# Fitting a nanobody to the helices of FlgN

An aspartate sits amid a helical surface of FlgN, a flagellar biosynthesis protein from Alteromonadaceae, offering a negative charge among leucines and phenylalanines. This surface is our target, and the binder is a nanobody. Every structure and binding outcome here comes from computation, not measurement.

Target sequence: MSELIKAIKIQFDHLENLIQALDAELHLISTRDAEALINLLKNKEELLTNIQQQDDAISQVFNATSEQERTSDEVTALFEQAKKLVSECEYRTKINQTAVEQGQLRLEHLRTLLLESRAKESMTYDKSGKARGGKSGRGISA

Starting nanobody: DVQLQESGGGLVQAGGSLRLSCAASGSLSEFIRTGWWRQAPGKEREFVARILLVDFIRLADSVKGRFTISIDSAENTLALQMNRLKPEDTAVYYCFATSYYGYWGQGTQVTVSS

Computed backbone of the complex, before any changes:
């Protein structure tokens, strides 16, 4: 099995885990469970970091892979599947952002909880609703 | 292959603003990351800002509070709004987009005079 295919499949696992986290996030936004949401956001930050790191790893392997292998039917099918997973993540992210903006979970309440748990240094909603983003810039760097 | 083209660079006085735009030949929503890097004369290329999965924004510490990054899905463009520019922001700014391998634009020059 090529190194490129192995690397892409690792990214599939990360993206599928992120899809599950985004589904759980919407549920927690809808039920206003702010404490559980804070814990989920920590897990989501780790997943986003892993996705970025794996994207870099795939890039390195891809650059070392022959053009014939890069364009093979098998690799092409994997890239098409990857596009679907990325689209699923983006769709759910937009839904969750809309849910926050419509006031299902007020940003001020979440900000208060994050400040109270700040010793853990983990979470932000810096660009979605009212952009309390100044505090968010150091926590989630994915 | 995806092609990226930057625009909006130029000469501006310190304290001024510029808005860079990056047009893509493919859909920007298919990329895991899109963003901006810059390279000043004699220095290595450095990170400026990126969007992960259309919504997860990171900015370099040196530009936080001054720069804003966004995607216009309708026009399929990536934008970098640069406010309160400083001479140290002078560089060639490169658009990038990655999904399992990366694409770079040719760059656009931004020059900030004191």
């Amino acid at each position: 099995m090529s190194e490129l295919i192995k690397a892409i499949k690792i990214q599939f696992d990360h993206l599928e885990n992120l899809i599950q986290a985004l589904d759980a996030e919407l549920h927690l936004i809808s039920t206003r469970d702010a404490e559980a949401l804070i814990n989920l956001l920590k897990n989501k930050e780790e997943l986003l970091t892993n996705i970025q790191q794996q994207d870099d790893a795939i890039s390195q392997v891809f650059n070392a892979t022959s053009e014939q292998e890069r364009t093979s039917d098998e690799v092409t099918a994997l890239f098409e599947q990857a596009k679907k997973l990325v689209s699923e993540c983006e769709y759910r992210t937009k839904i969750n952002q809309t849910a926050v903006e419509q006031g299902q979970l007020r940003l001020e309440h979440l900000r208060t909880l994050l400040l109270e748990s700040r010793a853990k240094e983990s979470m932000t909603y810096d660009k979605s609703g009212k952009a309390r983003g100044g505090k968010s810039g150091r926590g989630i760097s994915a | 292959d995806v092609q990226l083209q930057e625009s909006g660079g130029g000469l501006v006085q310190a304290g001024g603003s510029l808005r860079l735009s990056c047009a893509a030949s493919g859909s920007l929503s298919e990329f895991i990351r899109t963003g901006w890097w810059r390279q000043a004369p004699g220095k290595e290329r450095e990170f400026v800002a990126r969007i992960l999965l259309v919504d997860f924004i990171r900015l370099a510490d040196s530009v936080k509070g001054r720069f804003t990054i966004s995607i216009d899905s309708a026009e399929n463009t990536l934008a970098l709004q640069m406010n309160r520019l400083k001479p140290e922001d002078t560089a060639v700014y490169y658009c990038f987009a990655t999904s399992y391998y990366g694409y770079w634009g040719q760059g656009t020059q931004v020059t900030v005079s004191s």

Numbering runs sequentially along each chain, without an antibody scheme. Each variant makes swaps in the nanobody and is compared with the parent, the best design so far.

## 1. F56P

Phe56, in the CDR2 loop, rests against target Lys44 and Leu48. Would F56P be preferred over the parent? No, it is predicted to bind far worse, with no reliable pose. Proline's rigid backbone may distort the loop.

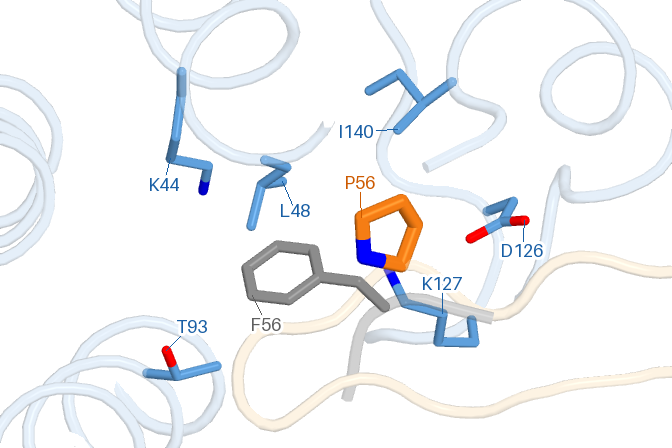
F56P laid onto the parent's pose near target Lys44 and Leu48, with the old side chain gray, the new orange and target residues blue. Only one of the repeated predictions is pictured each time, with dashes for its possible hydrogen bonds; the text counts only contacts that most of the models share.

## 2. S99L

Ser99, in CDR3, only grazes target Asp55. How would S99L change engagement? It strengthens predicted engagement and becomes the parent. Leucine reaches target Ala82 and Lys83, probably burying surface that serine leaves open.

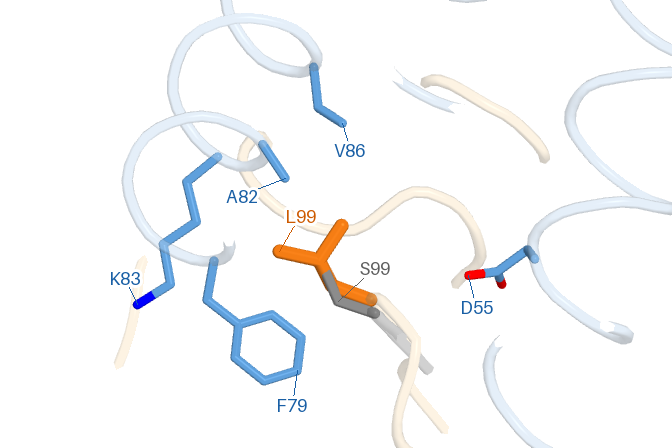
S99L near target Asp55, Ala82 and Lys83.

## 3. E30Q

Glu30, in CDR1, leans on target Lys83. If the parent acquires E30Q, which way does binding move? Probably nowhere, the model says. Glutamine keeps the contact, suggesting the charge is dispensable.

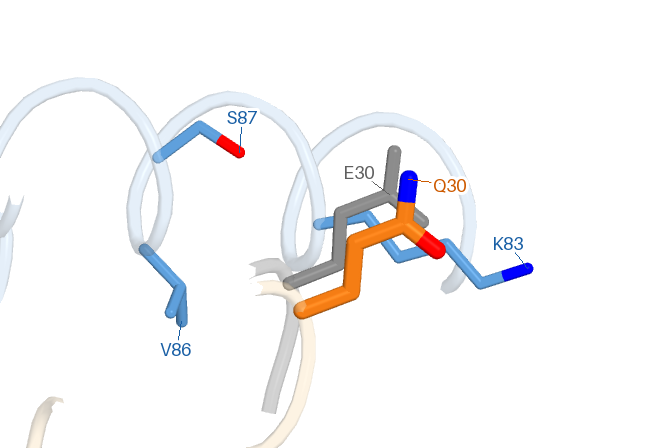
E30Q beside target Lys83.

## 4. L53R, V54Y and Y100W

In CDR2, Leu53 brushes a mostly hydrophobic target patch and Val54 meets target Glu90. CDR3's Tyr100 lies against target Ile8, Gln11, Ile58, Phe79 and Ala82, its backbone bonding to target Asp55. Do L53R, V54Y and Y100W improve affinity? No, predicted affinity is far poorer, and no convincing pose emerges. All three add bulk, but none can be blamed individually.

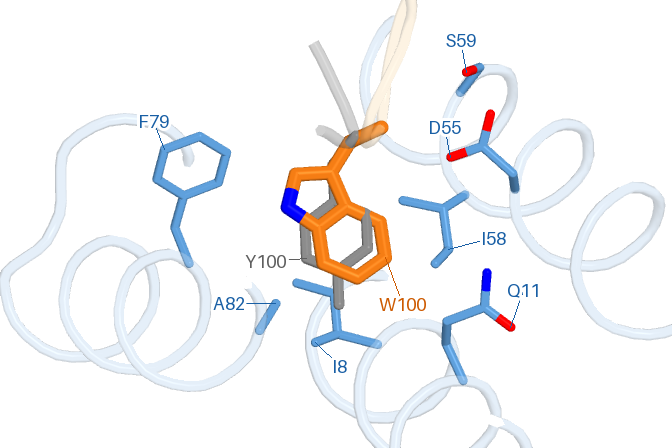
Y100W among target Gln11, Ile58 and Phe79.

## 5. R33Y

CDR1's Arg33 touches target Gln52 and forms salt bridges with target Asp55 and Asp56. Is binding stronger or weaker with R33Y? Neither: it is predicted to be about equal. Tyrosine keeps the Gln52 contact and hydrogen-bonds to Asp56, perhaps offsetting the lost charge.

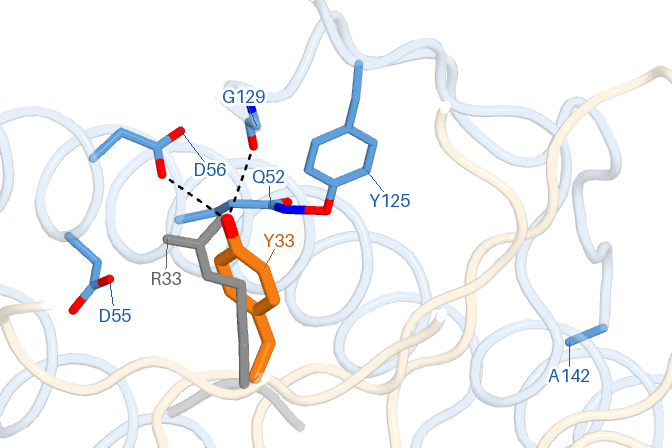
R33Y near target Gln52, Asp55 and Asp56.

## 6. S29N

Ser29, in CDR1, skims target Val86, Ser87 and Glu90. Would S29N be preferred? No, neither design is predicted to bind better. Asparagine settles against Glu90, but the pose shifts, and gains and losses elsewhere seem to cancel.

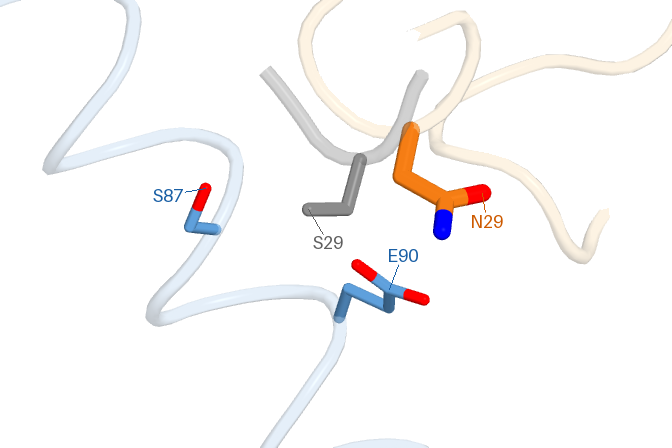
S29N beside target Ser87 and Glu90.

## 7. I32V, L52F and L53Q

CDR1's Ile32 contacts target Gln11, Asp55 and Val86, Leu52 sits on target Leu48, and Leu53 lightly touches the patch nearby. How would I32V, L52F and L53Q change engagement? They weaken it greatly in the prediction, leaving no dependable pose. Reshaping three hydrophobic side chains together may spoil the fit.

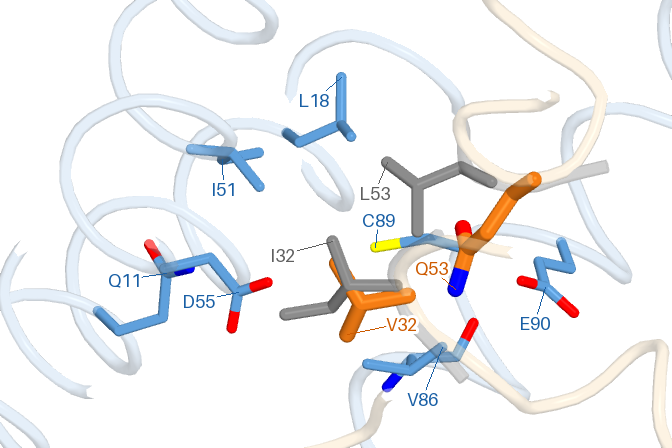
L53Q and I32V laid onto the parent's pose near target Leu18, Ile51 and Val86.

## 8. Y100G

Tyr100 spans the target from Ile8 and Gln11 to Ile58, Phe79 and Ala82. With Y100G, which way does binding move? Sharply upward, the model predicts, making this the new parent. Glycine keeps the backbone hydrogen bond to target Asp55 and adds one to the backbone of target Ser59, while binder Tyr101 reaches target Phe79. Losing the ring probably lets the loop settle closer.

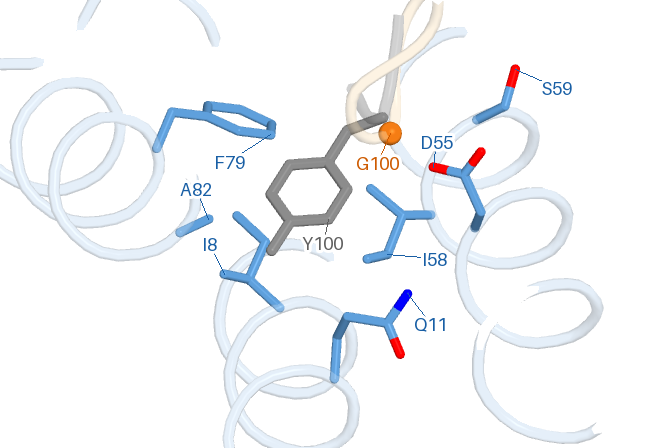
Y100G near target Asp55, Ser59 and Phe79.

## 9. S29N, T98L and G100N

Ser29 touches target Glu90, while CDR3's Thr98 and Gly100 hydrogen-bond to target Asp55. Do S29N, T98L and G100N improve affinity? No, it is predicted to be far poorer, with no trustworthy pose. Leucine lacks threonine's hydroxyl and asparagine may crowd the loop, though their effects are not separated here.

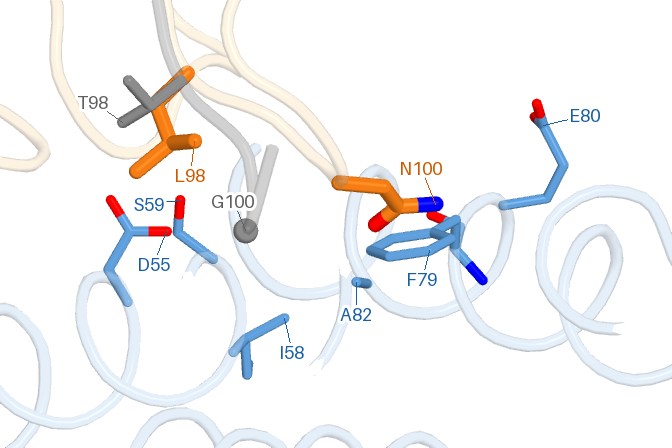
G100N and T98L laid onto the parent's pose near target Asp55 and Ser59.

## 10. S29K, F31N and L99N

Ser29 meets target Glu90, Phe31 grazes target Val86, and Leu99 lies on target Phe79 and Lys83. Is binding stronger or weaker with S29K, F31N and L99N? Weaker, as modelled. Lys29 forms a salt bridge with Glu90 but approaches the like charge of target Lys94, and Asn99 makes only faint contact. Either could contribute.

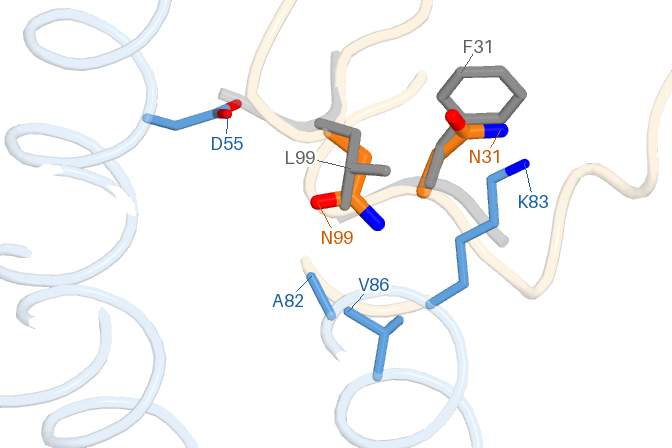
L99N and F31N near target Lys83 and Val86, with the old binder laid onto the new pose.

## 11. L53Y

Leu53 now nestles against target Ile51 and Val86. Would L53Y be preferred? No, the parent is predicted to bind far better. Tyrosine reaches target Leu18, Leu48, Cys89 and Glu90, but the pose shifts and binder Arg33 leaves target Gln52. The ring seems too large to fit without displacing the nanobody.

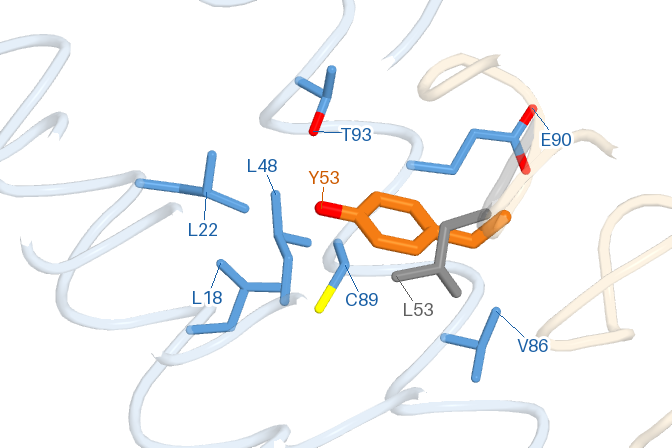
L53Y near target Leu18, Leu48 and Cys89, with the old binder laid onto the new pose.

## 12. F56Y, Y101P and G102A

Phe56 covers target Lys44 and Leu48. In CDR3, Tyr101 meets target Phe62 and Phe79, and Gly102 has no lasting contact. How would F56Y, Y101P and G102A change engagement? They strengthen predicted engagement, and all three carry forward. Tyr56 adds a hydrogen bond to Lys44, and Pro101 keeps both phenylalanine contacts, possibly stiffening the loop. Binder Gly100 loses its bond to target Ser59. No single swap can claim the gain.

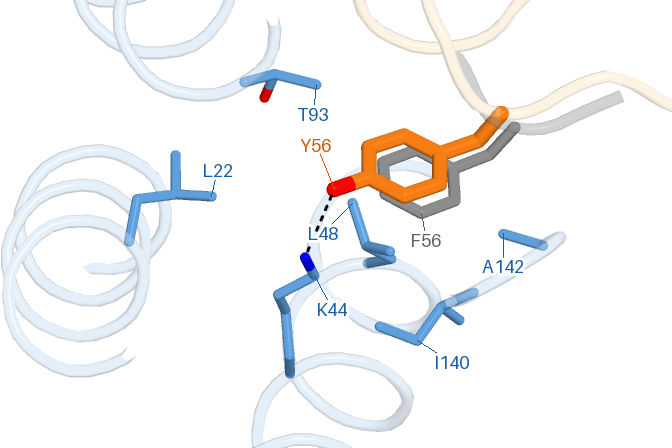
F56Y beside target Lys44 and Leu48.

## 13. L53V

Leu53 rests on target Val86. With L53V, which way does binding move? It stays about flat in the prediction. The pose shifts and valine meets target Cys89, so a smaller aliphatic side chain seems acceptable.

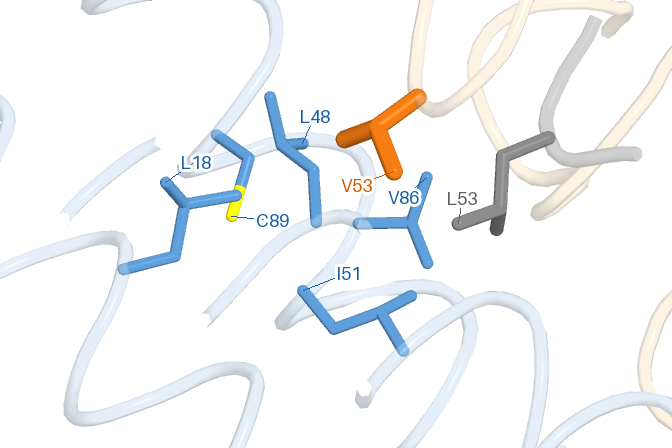
L53V near target Val86 and Cys89.

## 14. R58A

CDR2's Arg58 makes no consistent contact with the target. Does R58A improve affinity? No, predicted affinity is about equal. Alanine makes none either, as expected for a position outside the interface.

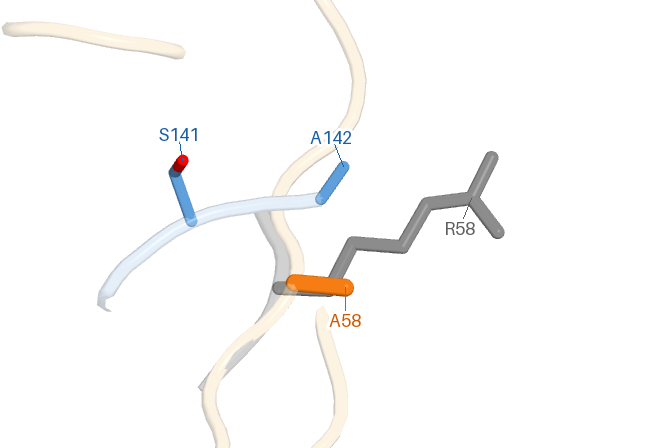
R58A with target Ser141 and Ala142.

## 15. G100N

Gly100 bonds to target Asp55 through its backbone. Is binding stronger or weaker with G100N alone? Much weaker, the model says. Asparagine touches target Ile58 and Phe79, but the backbone bond disappears, and binder Leu99 and Pro101 both lose Phe79. The side chain apparently displaces its neighbors.

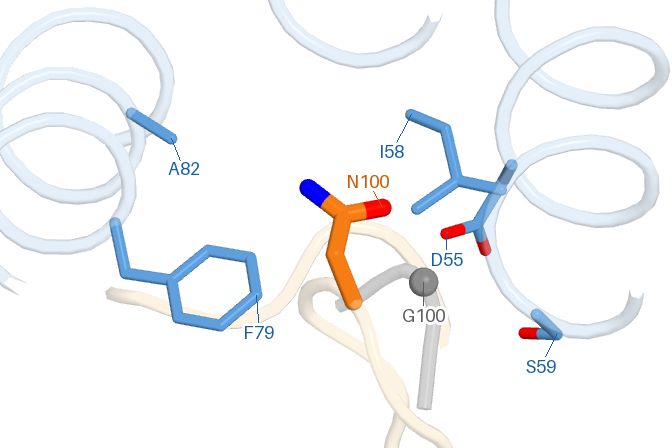
G100N near target Asp55, Ile58 and Phe79.

## 16. G100Y

Gly100 again starts with its backbone bond to target Asp55. Would G100Y be preferred? No, the parent is predicted to bind better. Tyrosine hydrogen-bonds to target Gln11 and lies against target Asp55, Ile58 and Phe79, but the pose shifts and the backbone bond goes. It costs less than asparagine, so size alone is unlikely to explain this position.

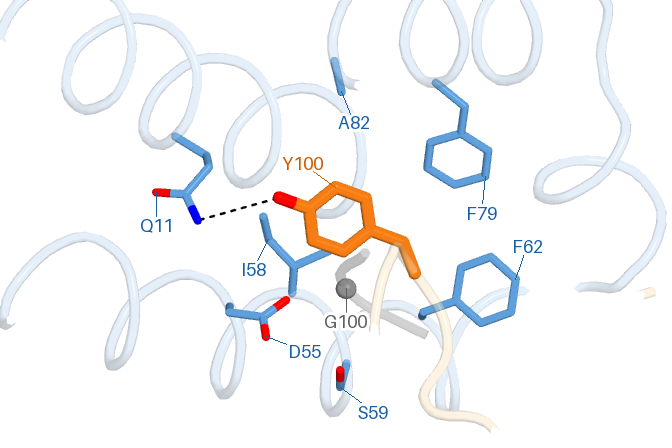
G100Y among target Gln11, Asp55, Ile58 and Phe79.

## 17. Y56G

Tyr56 rests on target Lys44 and Leu48, hydrogen-bonding to the lysine. How would Y56G change engagement? Predicted engagement is essentially unchanged. Glycine loses those contacts, but binder Asp55 forms a salt bridge with Lys44 and binder Leu53 reaches Leu48, apparently compensating. Proline's earlier effect therefore probably reflects its backbone more than the missing ring.

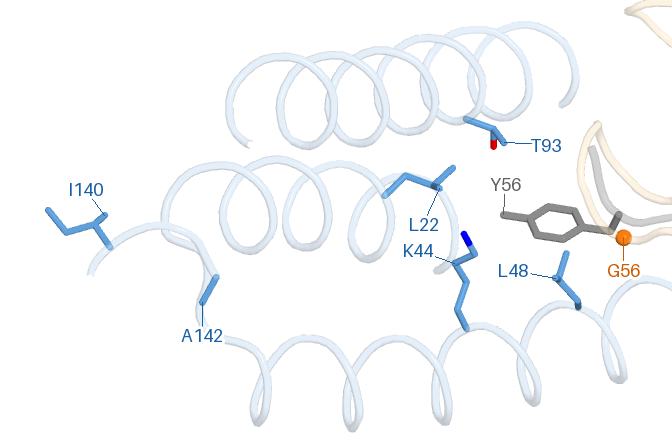
Y56G near target Lys44, Leu48 and Thr93.

## 18. E30Y, R33K and G100H

Glu30 touches target Lys83, Arg33 pairs with target Asp55 and Asp56, and Gly100 bonds to that same Asp55. With E30Y, R33K and G100H, which way does binding move? Steeply downward, as modelled. Tyr30 adds target Ser87, Lys33 keeps the salt bridges, and His100 bonds to Asp55. Yet the pose shifts, and binder Leu99 and Pro101 lose target Phe79. This echoes G100N, making histidine a suspect, though an unproven one.

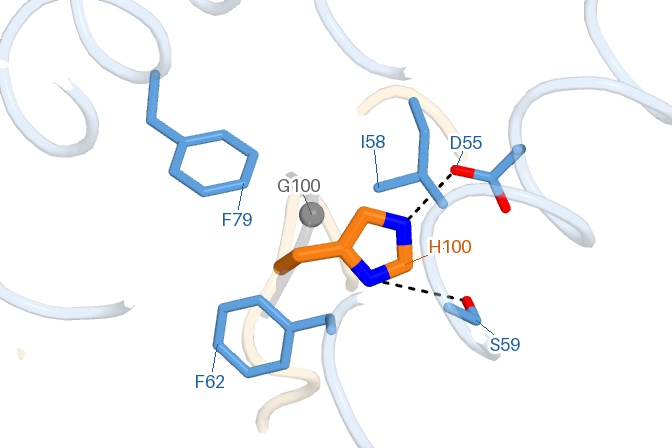
G100H near target Asp55, Phe62 and Phe79, with the old binder laid onto the new pose.

## What this target wants

The best design is variant 12, carrying F56Y, S99L, Y100G, Y101P and G102A. It is predicted to bind far better than the starting nanobody, with a confidently modelled interface.

Final sequence: DVQLQESGGGLVQAGGSLRLSCAASGSLSEFIRTGWWRQAPGKEREFVARILLVDYIRLADSVKGRFTISIDSAENTLALQMNRLKPEDTAVYYCFATLGPAYWGQGTQVTVSS

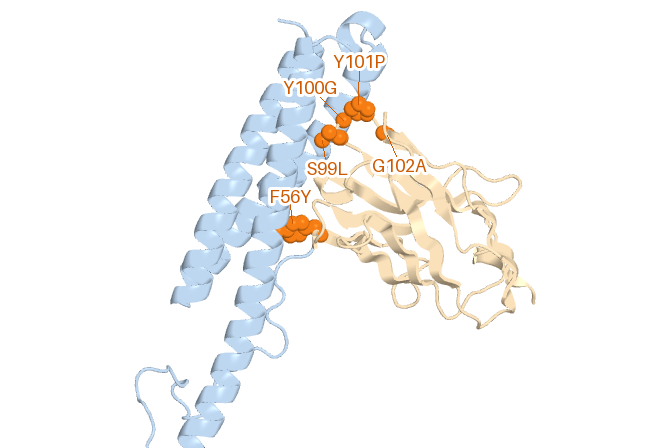
The final complex, with the target pale blue, the binder pale orange and side chains that differ from the start as orange spheres.

The predictions favor surrounding target Asp55 with polar partners: binder Arg33, the Thr98 hydroxyl and the backbone of Gly100. Beside these, they favor leucine at binder position 99 against target Phe79 and Lys83, with proline or tyrosine at 101 against target Phe62 and Phe79. Binder Ile32, Leu52 and Leu53 supply aliphatic contacts around target Leu48, Ile51 and Val86, though 32 and 52 are never varied alone.

Binder positions 29, 30, 33, 56 and 58 each tolerate a swap, and valine serves at 53. The predictions argue against proline at 56, a bulky ring at 53 and replacing glycine at 100, where added contacts seem to matter less than room for the loop to settle.